# Fitting a nanobody to a DUF4304 protein

An arginine sits on a strand of the DUF4304 domain-containing protein from Spirosoma telluris, between a nearby glutamate and a loop bearing phenylalanine and tyrosine. A nanobody approaching this site meets both charges and aromatic rings. The structures and outcomes that follow all came from computation, and none was tested experimentally.

Target sequence: MNSGNKFKWVYQSLEKVLRPFGYCTGRKGFWIKNTSNSCLLIEFRKPFYGGIDGKFTIVISVYYKTEGEVVDLKNMSFDRGHILNFGVRMLSDVPIDIESLMDMNSLVDFNERERSVETLLVSYVAPMLEKMDTISGLVEILNEQHNLKYHITTPLQNMIHNEGYSLDFD

Starting nanobody: QVQLQESGGGLVQAGGSLRLSCAASGYEYNIQPMGWYRQAPGKEREFVAAIDIEGSTYYADSVKGRFTISRDNAKNTVYLQMNSLKPEDTAVYYCAAAVLFYEPFEYWGQGTQVTVSS

Folding the sequences together gives this model.
């Protein structure tokens, strides 16, 4: 089955709404914003053969820089990096039914789906990422988003502690 | 520098069960989709099961209803519970993982042998 065409609108929506926030295309399906503090990444992702069933997600990653670090997508250290990495289905307290939105086989009207994906990004994801650009903002978000604490690397946990913060993992 | 280590393989009679584990070493790594592939002698490596970062699971048709993939994110470990095993499931099972920027799977374990006798 050729699945590329049924997701073309997602690429178009992400491109449209992310560029005003300063994101640039790194390669197909990736949008990158490189700041003095971090590299912020947004990725469209299909499951494996699950893309045939119409499901997709948007994966968000934040790579926190150490002093003087120059970040390149090929040079990022995932085994030692200061990384938060999660999918939008993991967000809580968003007044959008993300499960239905990210399933093309759900009963959501197409125009409503397109508009709701754009609202999710513009009103929730992009502002959240602007807060997450700093460690203090990251801690604020992690205290609000209960599922995300399990998606930070050990180096990032150490960085949070070294800056004087602690997280409650229950 | 991510390393994947499979365990739990072995010899089992048809109708039996096995539980495979795959531990990711290098405590600093946040692993995205993890999964299992298998390869029987003389055949191409084939997809078995996967679990994505959000916990959604995917299965090859040949194993649906018999195999269950799960993950413990705190331990960076993925499991494959294999029930109602058949001789056709005999293969080397490989753990695989993807990272942020690479699809499909980039990292592979060394494999663990599963042998199902009739």
């Amino acid at each position: 089955m050729n699945s590329g065409n049924k997701f073309k609108w997602v690429y178009q929506s992400l491109e449209k709404v992310l560029r005003p926030f300063g994101y640039c295309t790194g390669r197909k399906g990736f949008w990158i914003k490189n700041t003095s503090n971090s590299c912020l990444l947004i990725e469209f992702r299909k499951p494996f053969y699950g893309g045939i069933d119409g499901k997709f997600t948007i994966v968000i990653s934040v790579y926190y820089k150490t002093e003087g670090e120059v970040v390149d997508l090929k040079n990022m250290s995932f085994d030692r990096g200061h990384i938060l990495n999660f999918g939008v289905r993991m967000l809580s307290d968003v007044p959008i039914d993300i499960e239905s939105l990210m399933d093309m086989n759900s009963l959501v009207d197409f125009n409503e789906r397109e508009r709701s994906v754009e609202t999710l990004l513009v009103s929730y994801v992009a502002p959240m990422l602007e807060k997450m650009d700093t460690i203090s903002g990251l801690v604020e978000i992690l205290n609000e988003q209960h599922n995300l604490k399990y998606h930070i690397t050990t180096p990032l946990q150490n960085m949070i502690h070294n800056e004087g913060y602690s997280l409650d993992f229950d | 520098q991510v390393q994947l280590q499979e365990s739990g393989g072995g010899l089992v009679q048809a109708g039996g069960s096995l539980r495979l584990s795959c531990a990711a070493s290098g405590y600093e790594y946040n692993i995205q989709p993890m999964g299992w592939y298998r390869q029987a002698p003389g055949k191409e490596r084939e997809f078995v099961a996967a679990i994505d970062i959000e916990g959604s699971t995917y299965y090859a048709d040949s194993v649906k209803g018999r195999f269950t993939i799960s993950r413990d994110n705190a331990k960076n470990t993925v499991y494959l519970q294999m029930n109602s095993l058949k001789p056709e499931d005999t293969a080397v099972y490989y753990c695989a993982a993807a990272v942020l920027f690479y699809e499909p799977f980039e990292y592979w374990g060394q494999g663990t042998q599963v042998t199902v006798s009739s």

Numbering runs sequentially along each chain, with no antibody scheme applied.

## Asn26, Asn29, Ile100 and Tyr105

The first variant put asparagine in place of the nanobody's Gly26 and Tyr29, isoleucine in place of Leu100 and tyrosine in place of Phe105. The first two only grazed the target, while Leu100 lay against its Ser61, Phe78 and Asn85, and Phe105 against its Phe48.

Predicted affinity was essentially unchanged, so the starting design stayed. Ile100 made a backbone hydrogen bond to the target's Arg45, perhaps offsetting the lost packing at positions 100 and 105 and the loss of binder Glu103's salt bridge to that arginine.

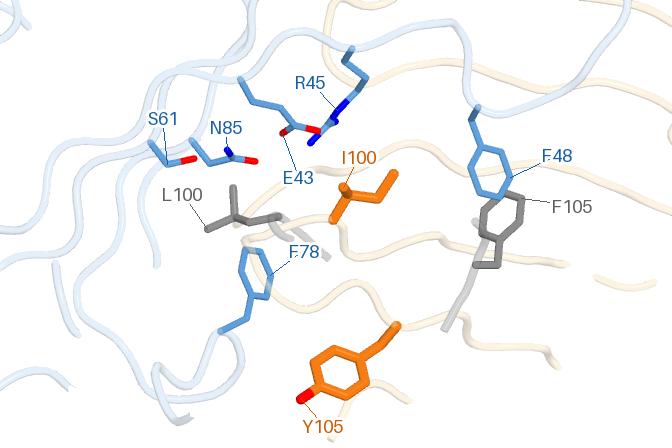
Leu100 to isoleucine and Phe105 to tyrosine, with old side chains gray, new ones orange, and target residues including Arg45, Phe48 and Phe78 blue. Here and below, any dashes link polar atoms that lie close in one sampled model; a bond that most other predictions lack is treated as absent in the text.

## Asn27, Thr53, Arg58 and Ile100

Isoleucine in place of Leu100 came again, with asparagine for Tyr27, threonine for Ile53 and arginine for Tyr58. Tyr27 had brushed the target's Thr154, Ile53 had rested on its Val59, Asn85 and Phe86, and Tyr58 on its Pro47.

This variant was predicted to bind far worse than the best design so far, and had no reliable pose. Ile100 had been tolerated in other company, so suspicion fell on the two CDR2 replacements, which removed nonpolar surface, though neither was isolated.

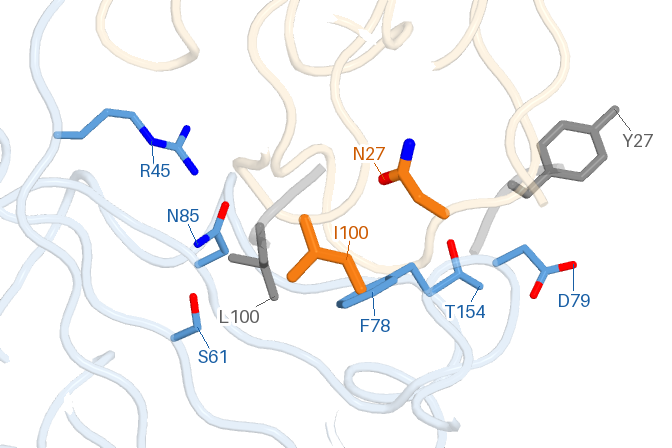
Leu100 to isoleucine and Tyr27 to asparagine, laid onto the earlier pose near target Phe78, Asn85 and Thr154.

## Isoleucine in place of Asn30

The nanobody's Asn30, in CDR1, hydrogen-bonded to the backbone of the target's His151. Isoleucine has no side-chain group that can do this.

The modelled interface was about as good as before, and the replacement was not kept. Ile30 found no lasting partner, suggesting that the hydrogen bond had been worth little.

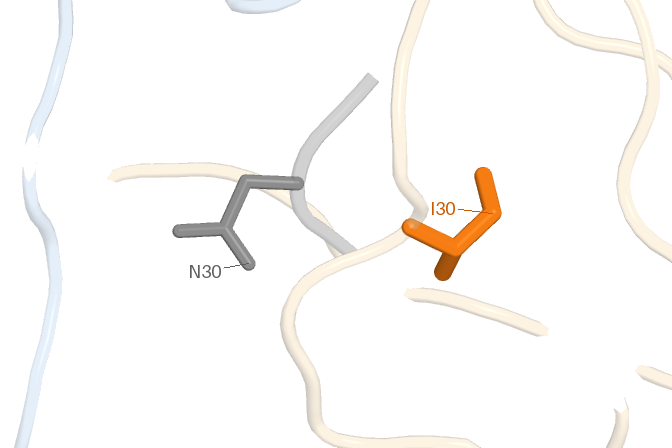
Asn30 to isoleucine, with the old binder laid onto the new pose and no target residue close enough to draw.

## Tyrosine in place of Phe101

Phe101, in CDR3, nestled among the target's Phe30, Leu41, Leu73 and Phe78, its backbone hydrogen-bonded to Arg27. Tyrosine added a single hydroxyl.

The predicted outcome was a large loss of affinity, with no trustworthy placement of the nanobody. A polar group is costly to bury among hydrocarbons, and this pocket probably offered it neither room nor a partner.

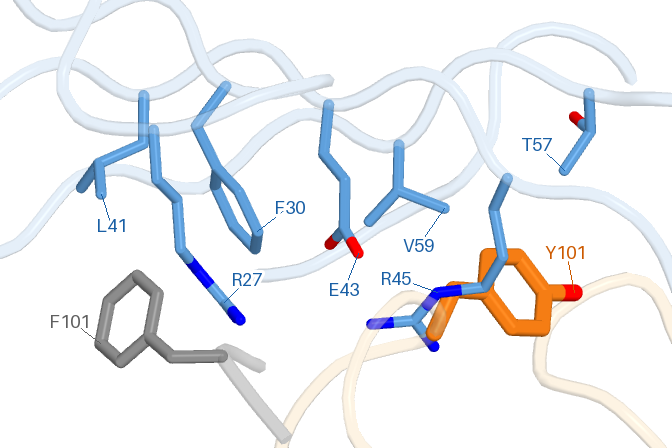
Phe101 to tyrosine, laid onto the earlier pose among target residues including Arg27, Phe30 and Leu41.

## Tryptophan in place of Glu54

Glu54, in CDR2, formed a salt bridge with the target's Arg89 and hydrogen bonds to Thr57 and the backbone of Val88 and Arg89. It also lay against Gly87 and Met90.

The tryptophan variant was expected to be a much poorer binder and could not be placed with confidence. Backbone amides at the start of a helix welcome a carboxylate, and a bulky neutral ring presumably could not satisfy them.

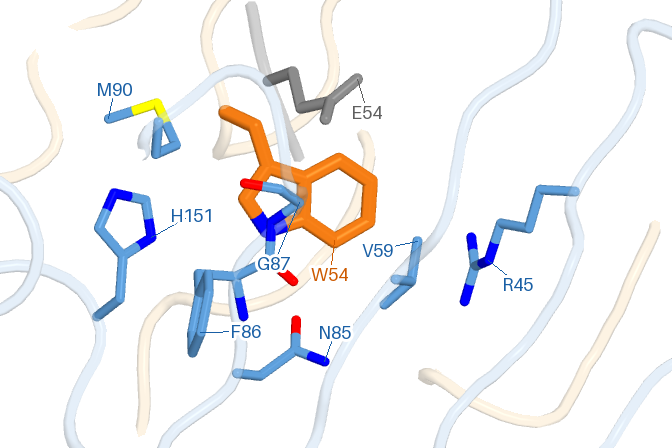
Glu54 to tryptophan, with target residues including Phe86, Gly87 and Met90.

## Arginine in place of Pro104

Pro104, in CDR3, had no lasting contact with the target. Arginine brought a positive charge and a less constrained backbone.

The interface was predicted to improve, and this became the best design so far. Arg104 only skimmed the target's Phe48. Framework Phe47 gained contact with target Gly50, while binder Glu103 lost its salt bridge to Arg45. These contacts hardly explain the gain, though removing proline may have let the loop settle differently.

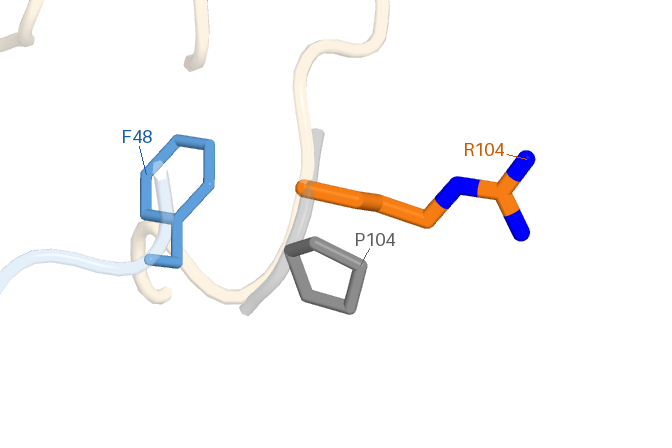
Pro104 to arginine beside target Phe48.

## Leucine in place of Glu54

With Arg104 carried forward, leucine replaced the glutamate that held the target's Thr57, Val88 and Arg89.

Computed affinity fell steeply, and no dependable pose emerged. Leucine is close to glutamate in size, so the likely problem was the missing carboxylate more than bulk.

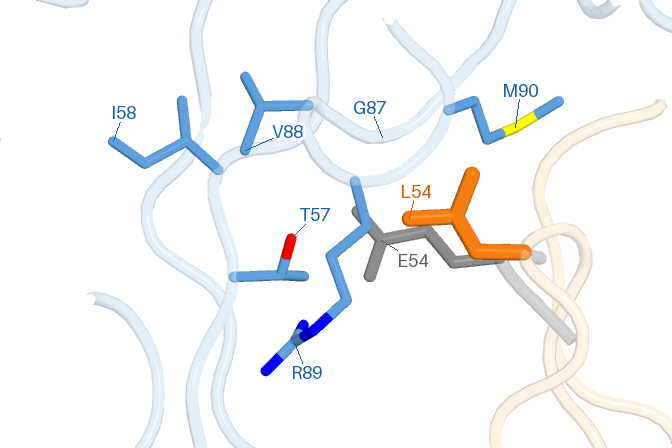
Glu54 to leucine, laid onto the earlier pose near target Thr57, Val88 and Arg89.

## Methionine in place of Asp52

The nanobody's Asp52 made only glancing contact with the target's Tyr49. Methionine is longer and uncharged.

The variant was predicted to bind far worse, again without a credible pose. So faint a contact does not explain this. Asp52 may have helped shape the loop that presents Glu54.

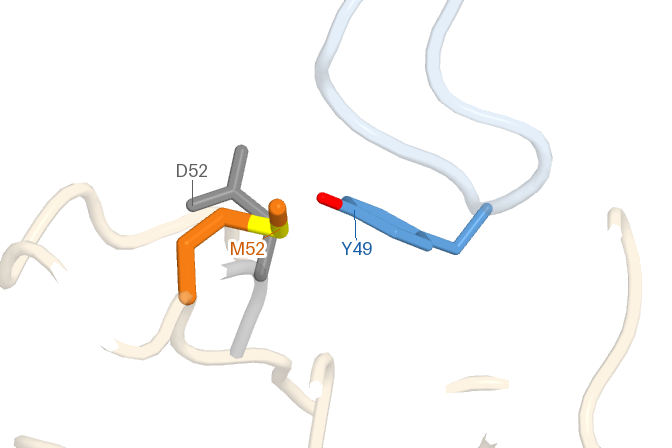
Asp52 to methionine beside target Tyr49.

## Isoleucine in place of Asn30, with Arg104 present

This replacement returned in a design where Asn30 merely brushed the target's Asn85 and His151.

The modelled interface was better, and Ile30 joined the best design so far. It now nestled against the target's Ile83, Asn85, His151, Ile152 and Thr153. The same side chain had earlier found nothing to hold, so its value apparently depended on how the rest of the nanobody sat.

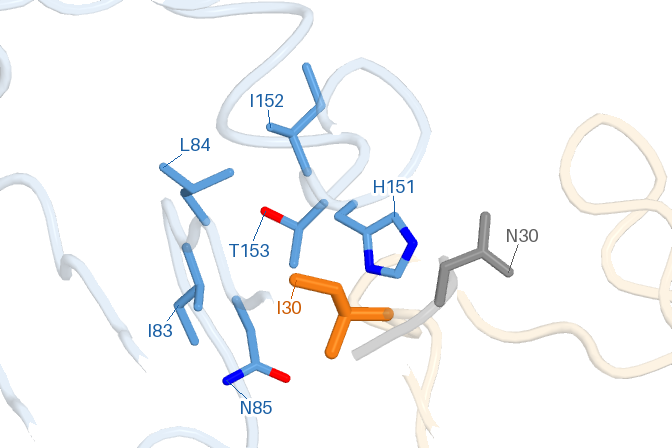
Asn30 to isoleucine, with the old binder laid onto the new pose near target Ile83, Asn85 and His151.

## Phenylalanine in place of Tyr102

The nanobody's Tyr102 lightly touched the target's Arg27 and Phe48. Phenylalanine removed its hydroxyl.

The prediction was a loss of affinity. Phe102 had no stable contact, and although binder Pro33 gained target Tyr49, Ile30 slipped off target Ile152. This position may prefer a polar side chain, but the contacts gave little evidence.

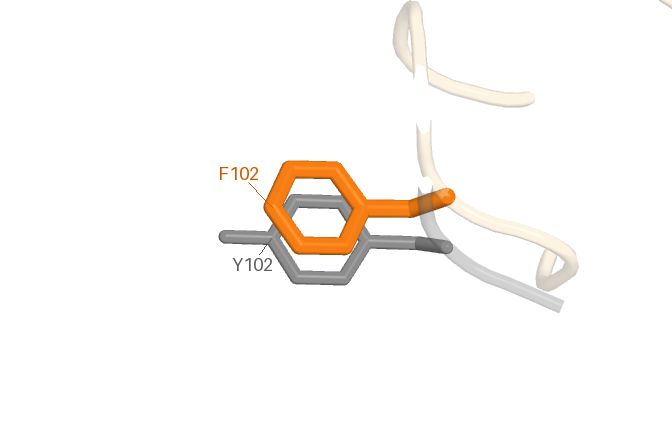
Tyr102 to phenylalanine, with no target residue close enough to draw.

## Arg29, Ser31, Gly54 and Phe59

This variant had arginine in place of Tyr29, serine for Ile31, glycine for Glu54 and phenylalanine for Tyr59. The tyrosines had little or no target contact, Ile31 leaned on the target's Tyr150 and His151, and Glu54 held its network around Arg89.

It was modelled as a much weaker binder. New hydrogen bonds, including Arg29 to target Gln157 and Ser56 to target Arg89, did not compensate. Gly54 only grazed Met90, making the lost glutamate the likeliest cause, though Ser31 also gave up packing.

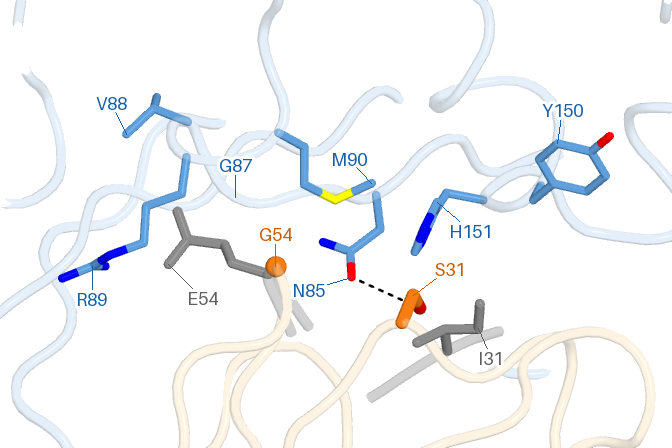
Glu54 to glycine and Ile31 to serine, with target Arg89, Met90, Tyr150 and His151.

## Lys29, Val100, His101 and Phe102

Here lysine replaced Tyr29, valine Leu100, histidine Phe101 and phenylalanine Tyr102. Leu100 had covered the target's Phe78, Ile83 and Asn85, and Phe101 its Phe30, Leu41 and Phe78. The tyrosines were peripheral.

The predicted interface was worse. Val100 scarcely reached Phe78, and His101 kept only a faint contact with Arg27. Emptying the hydrophobic pocket probably hurt, but Phe102 had already lowered predicted affinity alone.

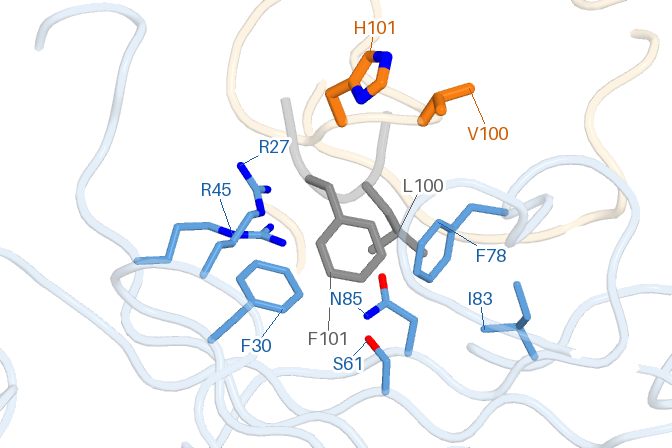
Phe101 to histidine and Leu100 to valine, with target Arg27, Phe30, Phe78 and Ile83.

## Ile33, Ala58, Asp101 and Leu105

Isoleucine took the place of Pro33, alanine of Tyr58, aspartate of Phe101 and leucine of Phe105. Pro33 had brushed the target's Arg45 and Tyr49, Tyr58 and Phe105 had flanked its loop from Pro47 to Ile52, and Phe101 had filled the pocket.

Predicted affinity dropped sharply. Ile33 settled on Phe48 and Tyr49, but Ala58 kept only Tyr49 and Leu105 lost its contacts. Asp101 ended up near the target's Glu43, so charge repulsion may have compounded the loss of three aromatic rings.

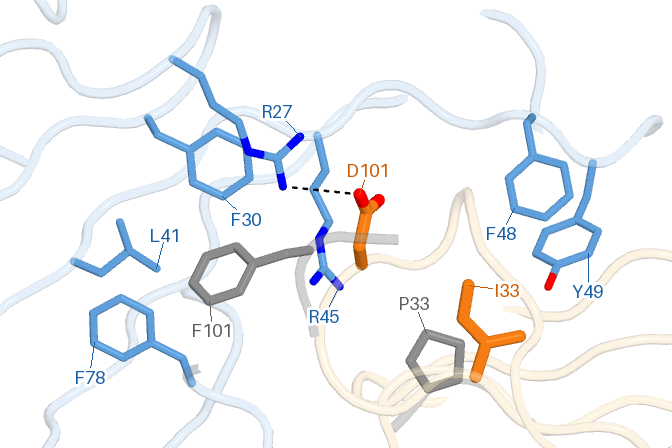
Phe101 to aspartate and Pro33 to isoleucine, with target Phe30, Leu41, Phe48 and Tyr49.

## Leu31, Asp33, Glu102 and Lys103

Next came leucine in place of Ile31, aspartate for Pro33, glutamate for Tyr102 and lysine for Glu103. Ile31 had rested on the target's Tyr150 and His151, and Glu103 on its Phe48, while Pro33 and Tyr102 made only light contacts.

The variant was predicted to bind better, and all four replacements were carried forward. Asp33 formed a salt bridge with the target's Arg45 and a hydrogen bond to Tyr49. The backbone of Glu102 also bonded to Arg45, and Lys103 reached the backbone of target Phe44. Leu31 lost contact. The new polar network plausibly drove the gain, though no single replacement could be credited.

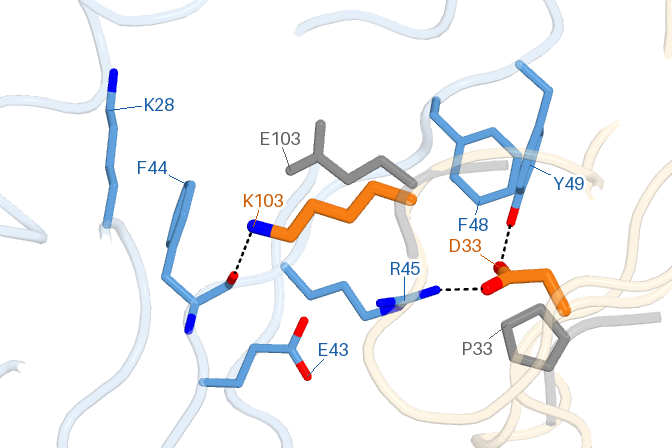
Glu103 to lysine and Pro33 to aspartate, with target Phe44, Arg45, Phe48 and Tyr49.

## Phe30, Ile31, Phe32 and Glu103

Phenylalanine replaced both Ile30 and Gln32, while Leu31 reverted to isoleucine and Lys103 to glutamate. Ile30 by now only grazed the target's Asn85, and Leu31 was free. Gln32 lay on target Arg45 and hydrogen-bonded to Asn85, while Lys103 bonded to Phe44.

The modelled interface was far worse. Phe32 lay against Arg45 and Val59, but both hydrogen bonds vanished and the other new residues made little or no contact. Added hydrophobic bulk was apparently a poor substitute for those polar links.

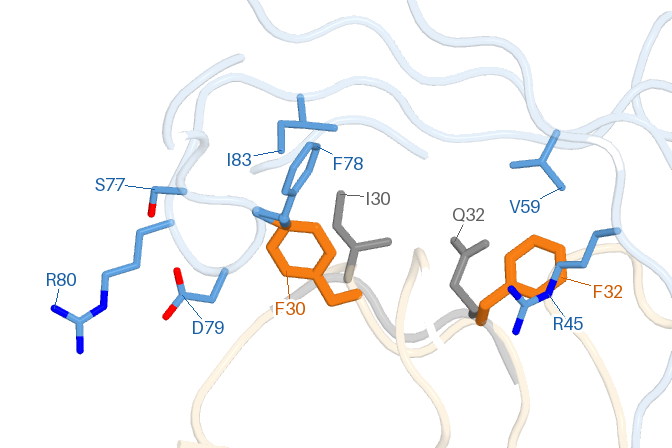
Ile30 and Gln32 to phenylalanine, with target Arg45, Val59, Asp79 and Ile83.

## Serine in place of Ala50

The methyl group of the nanobody's Ala50 sat against the target's Tyr49. Serine added a hydroxyl.

Affinity was predicted to fall. Ser50 barely met Tyr49, and the binder's Asp33 and Tyr58 also lost their hold on it. A small polar addition seemed enough to unsettle the whole cradle around that ring.

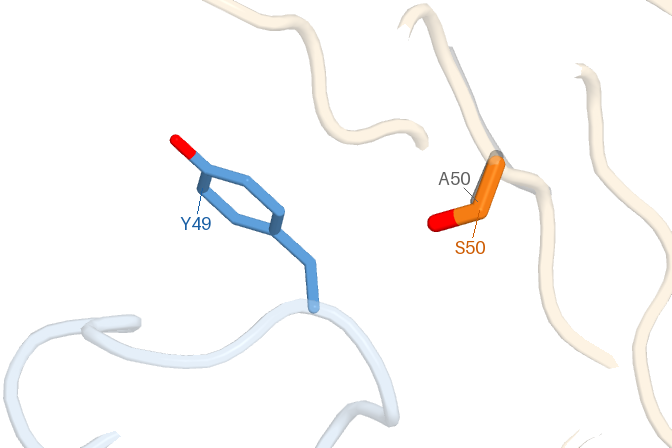
Ala50 to serine beside target Tyr49.

## Lysine in place of Arg104

The nanobody's Arg104 just skimmed the target's Phe48. Lysine kept the positive charge.

The variant was expected to bind about equally well, and arginine stayed. Lys104 made the same faint contact, suggesting that the earlier gain did not require arginine specifically.

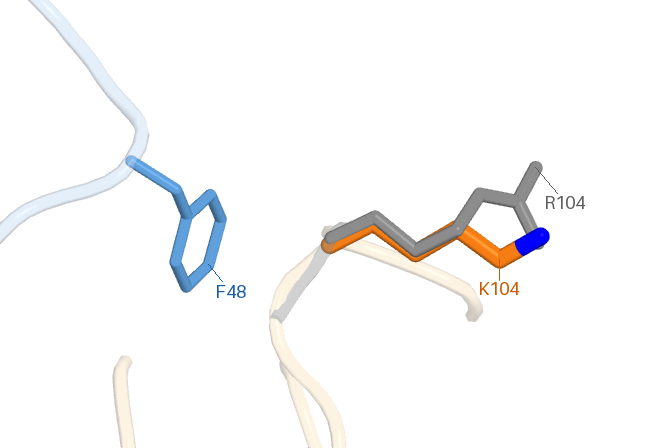
Arg104 to lysine beside target Phe48.

## Lysine in place of Glu54

Lysine reversed the charge of the residue paired with the target's Arg89 and bonded to Thr57 and the helix backbone.

The predicted interface was much worse, with no convincing pose. Lysine would likely repel Arg89 and, like tryptophan, leucine and glycine, had no side-chain acceptor for those hydrogen bonds.

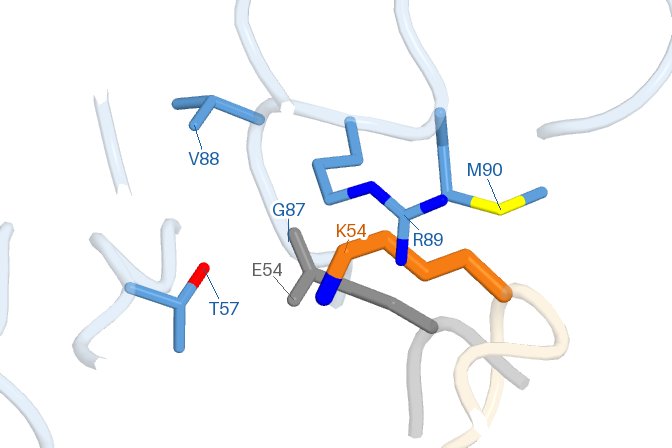
Glu54 to lysine, with target Thr57, Val88, Arg89 and Met90.

## What this target wants from a binder

The best design overall carried Ile30, Leu31, Asp33, Glu102, Lys103 and Arg104. It had a confidently modelled interface and was predicted to bind far better than the starting nanobody.

Final nanobody: QVQLQESGGGLVQAGGSLRLSCAASGYEYILQDMGWYRQAPGKEREFVAAIDIEGSTYYADSVKGRFTISRDNAKNTVYLQMNSLKPEDTAVYYCAAAVLFEKRFEYWGQGTQVTVSS

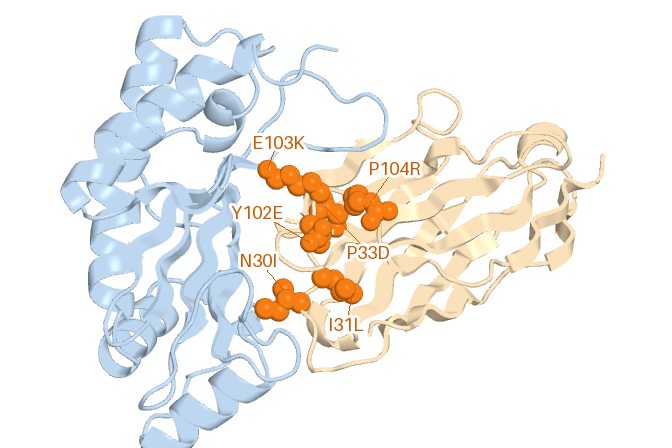
The final complex, with the target pale blue, the nanobody pale orange and side chains that differ from the start as orange spheres.

The predictions favor two anchors present from the start. One is glutamate at binder position 54, facing the target's Thr57, Val88 and Arg89. The other is phenylalanine at 101, in the pocket of target Phe30, Leu41, Leu73, Met76 and Phe78, with Leu100 packed alongside.

Between them, the models favor polar partners around the target's Arg45: Gln32, Asp33, the backbone of Glu102 and Lys103, though these were only changed in groups. The target's Phe48 and Tyr49 suit a cradle of the binder's Phe47, Ala50, Tyr58 and Phe105. Position 104 accepts arginine or lysine, and the benefit of Ile30 depends on its surroundings.

The predictions argue against losing the carboxylate at 54, adding polarity at 101 or 50, putting methionine at 52, or removing the hydroxyl from a tyrosine at 102. Positions 52 and 102 also caution that a residue with little target contact is not necessarily free to change.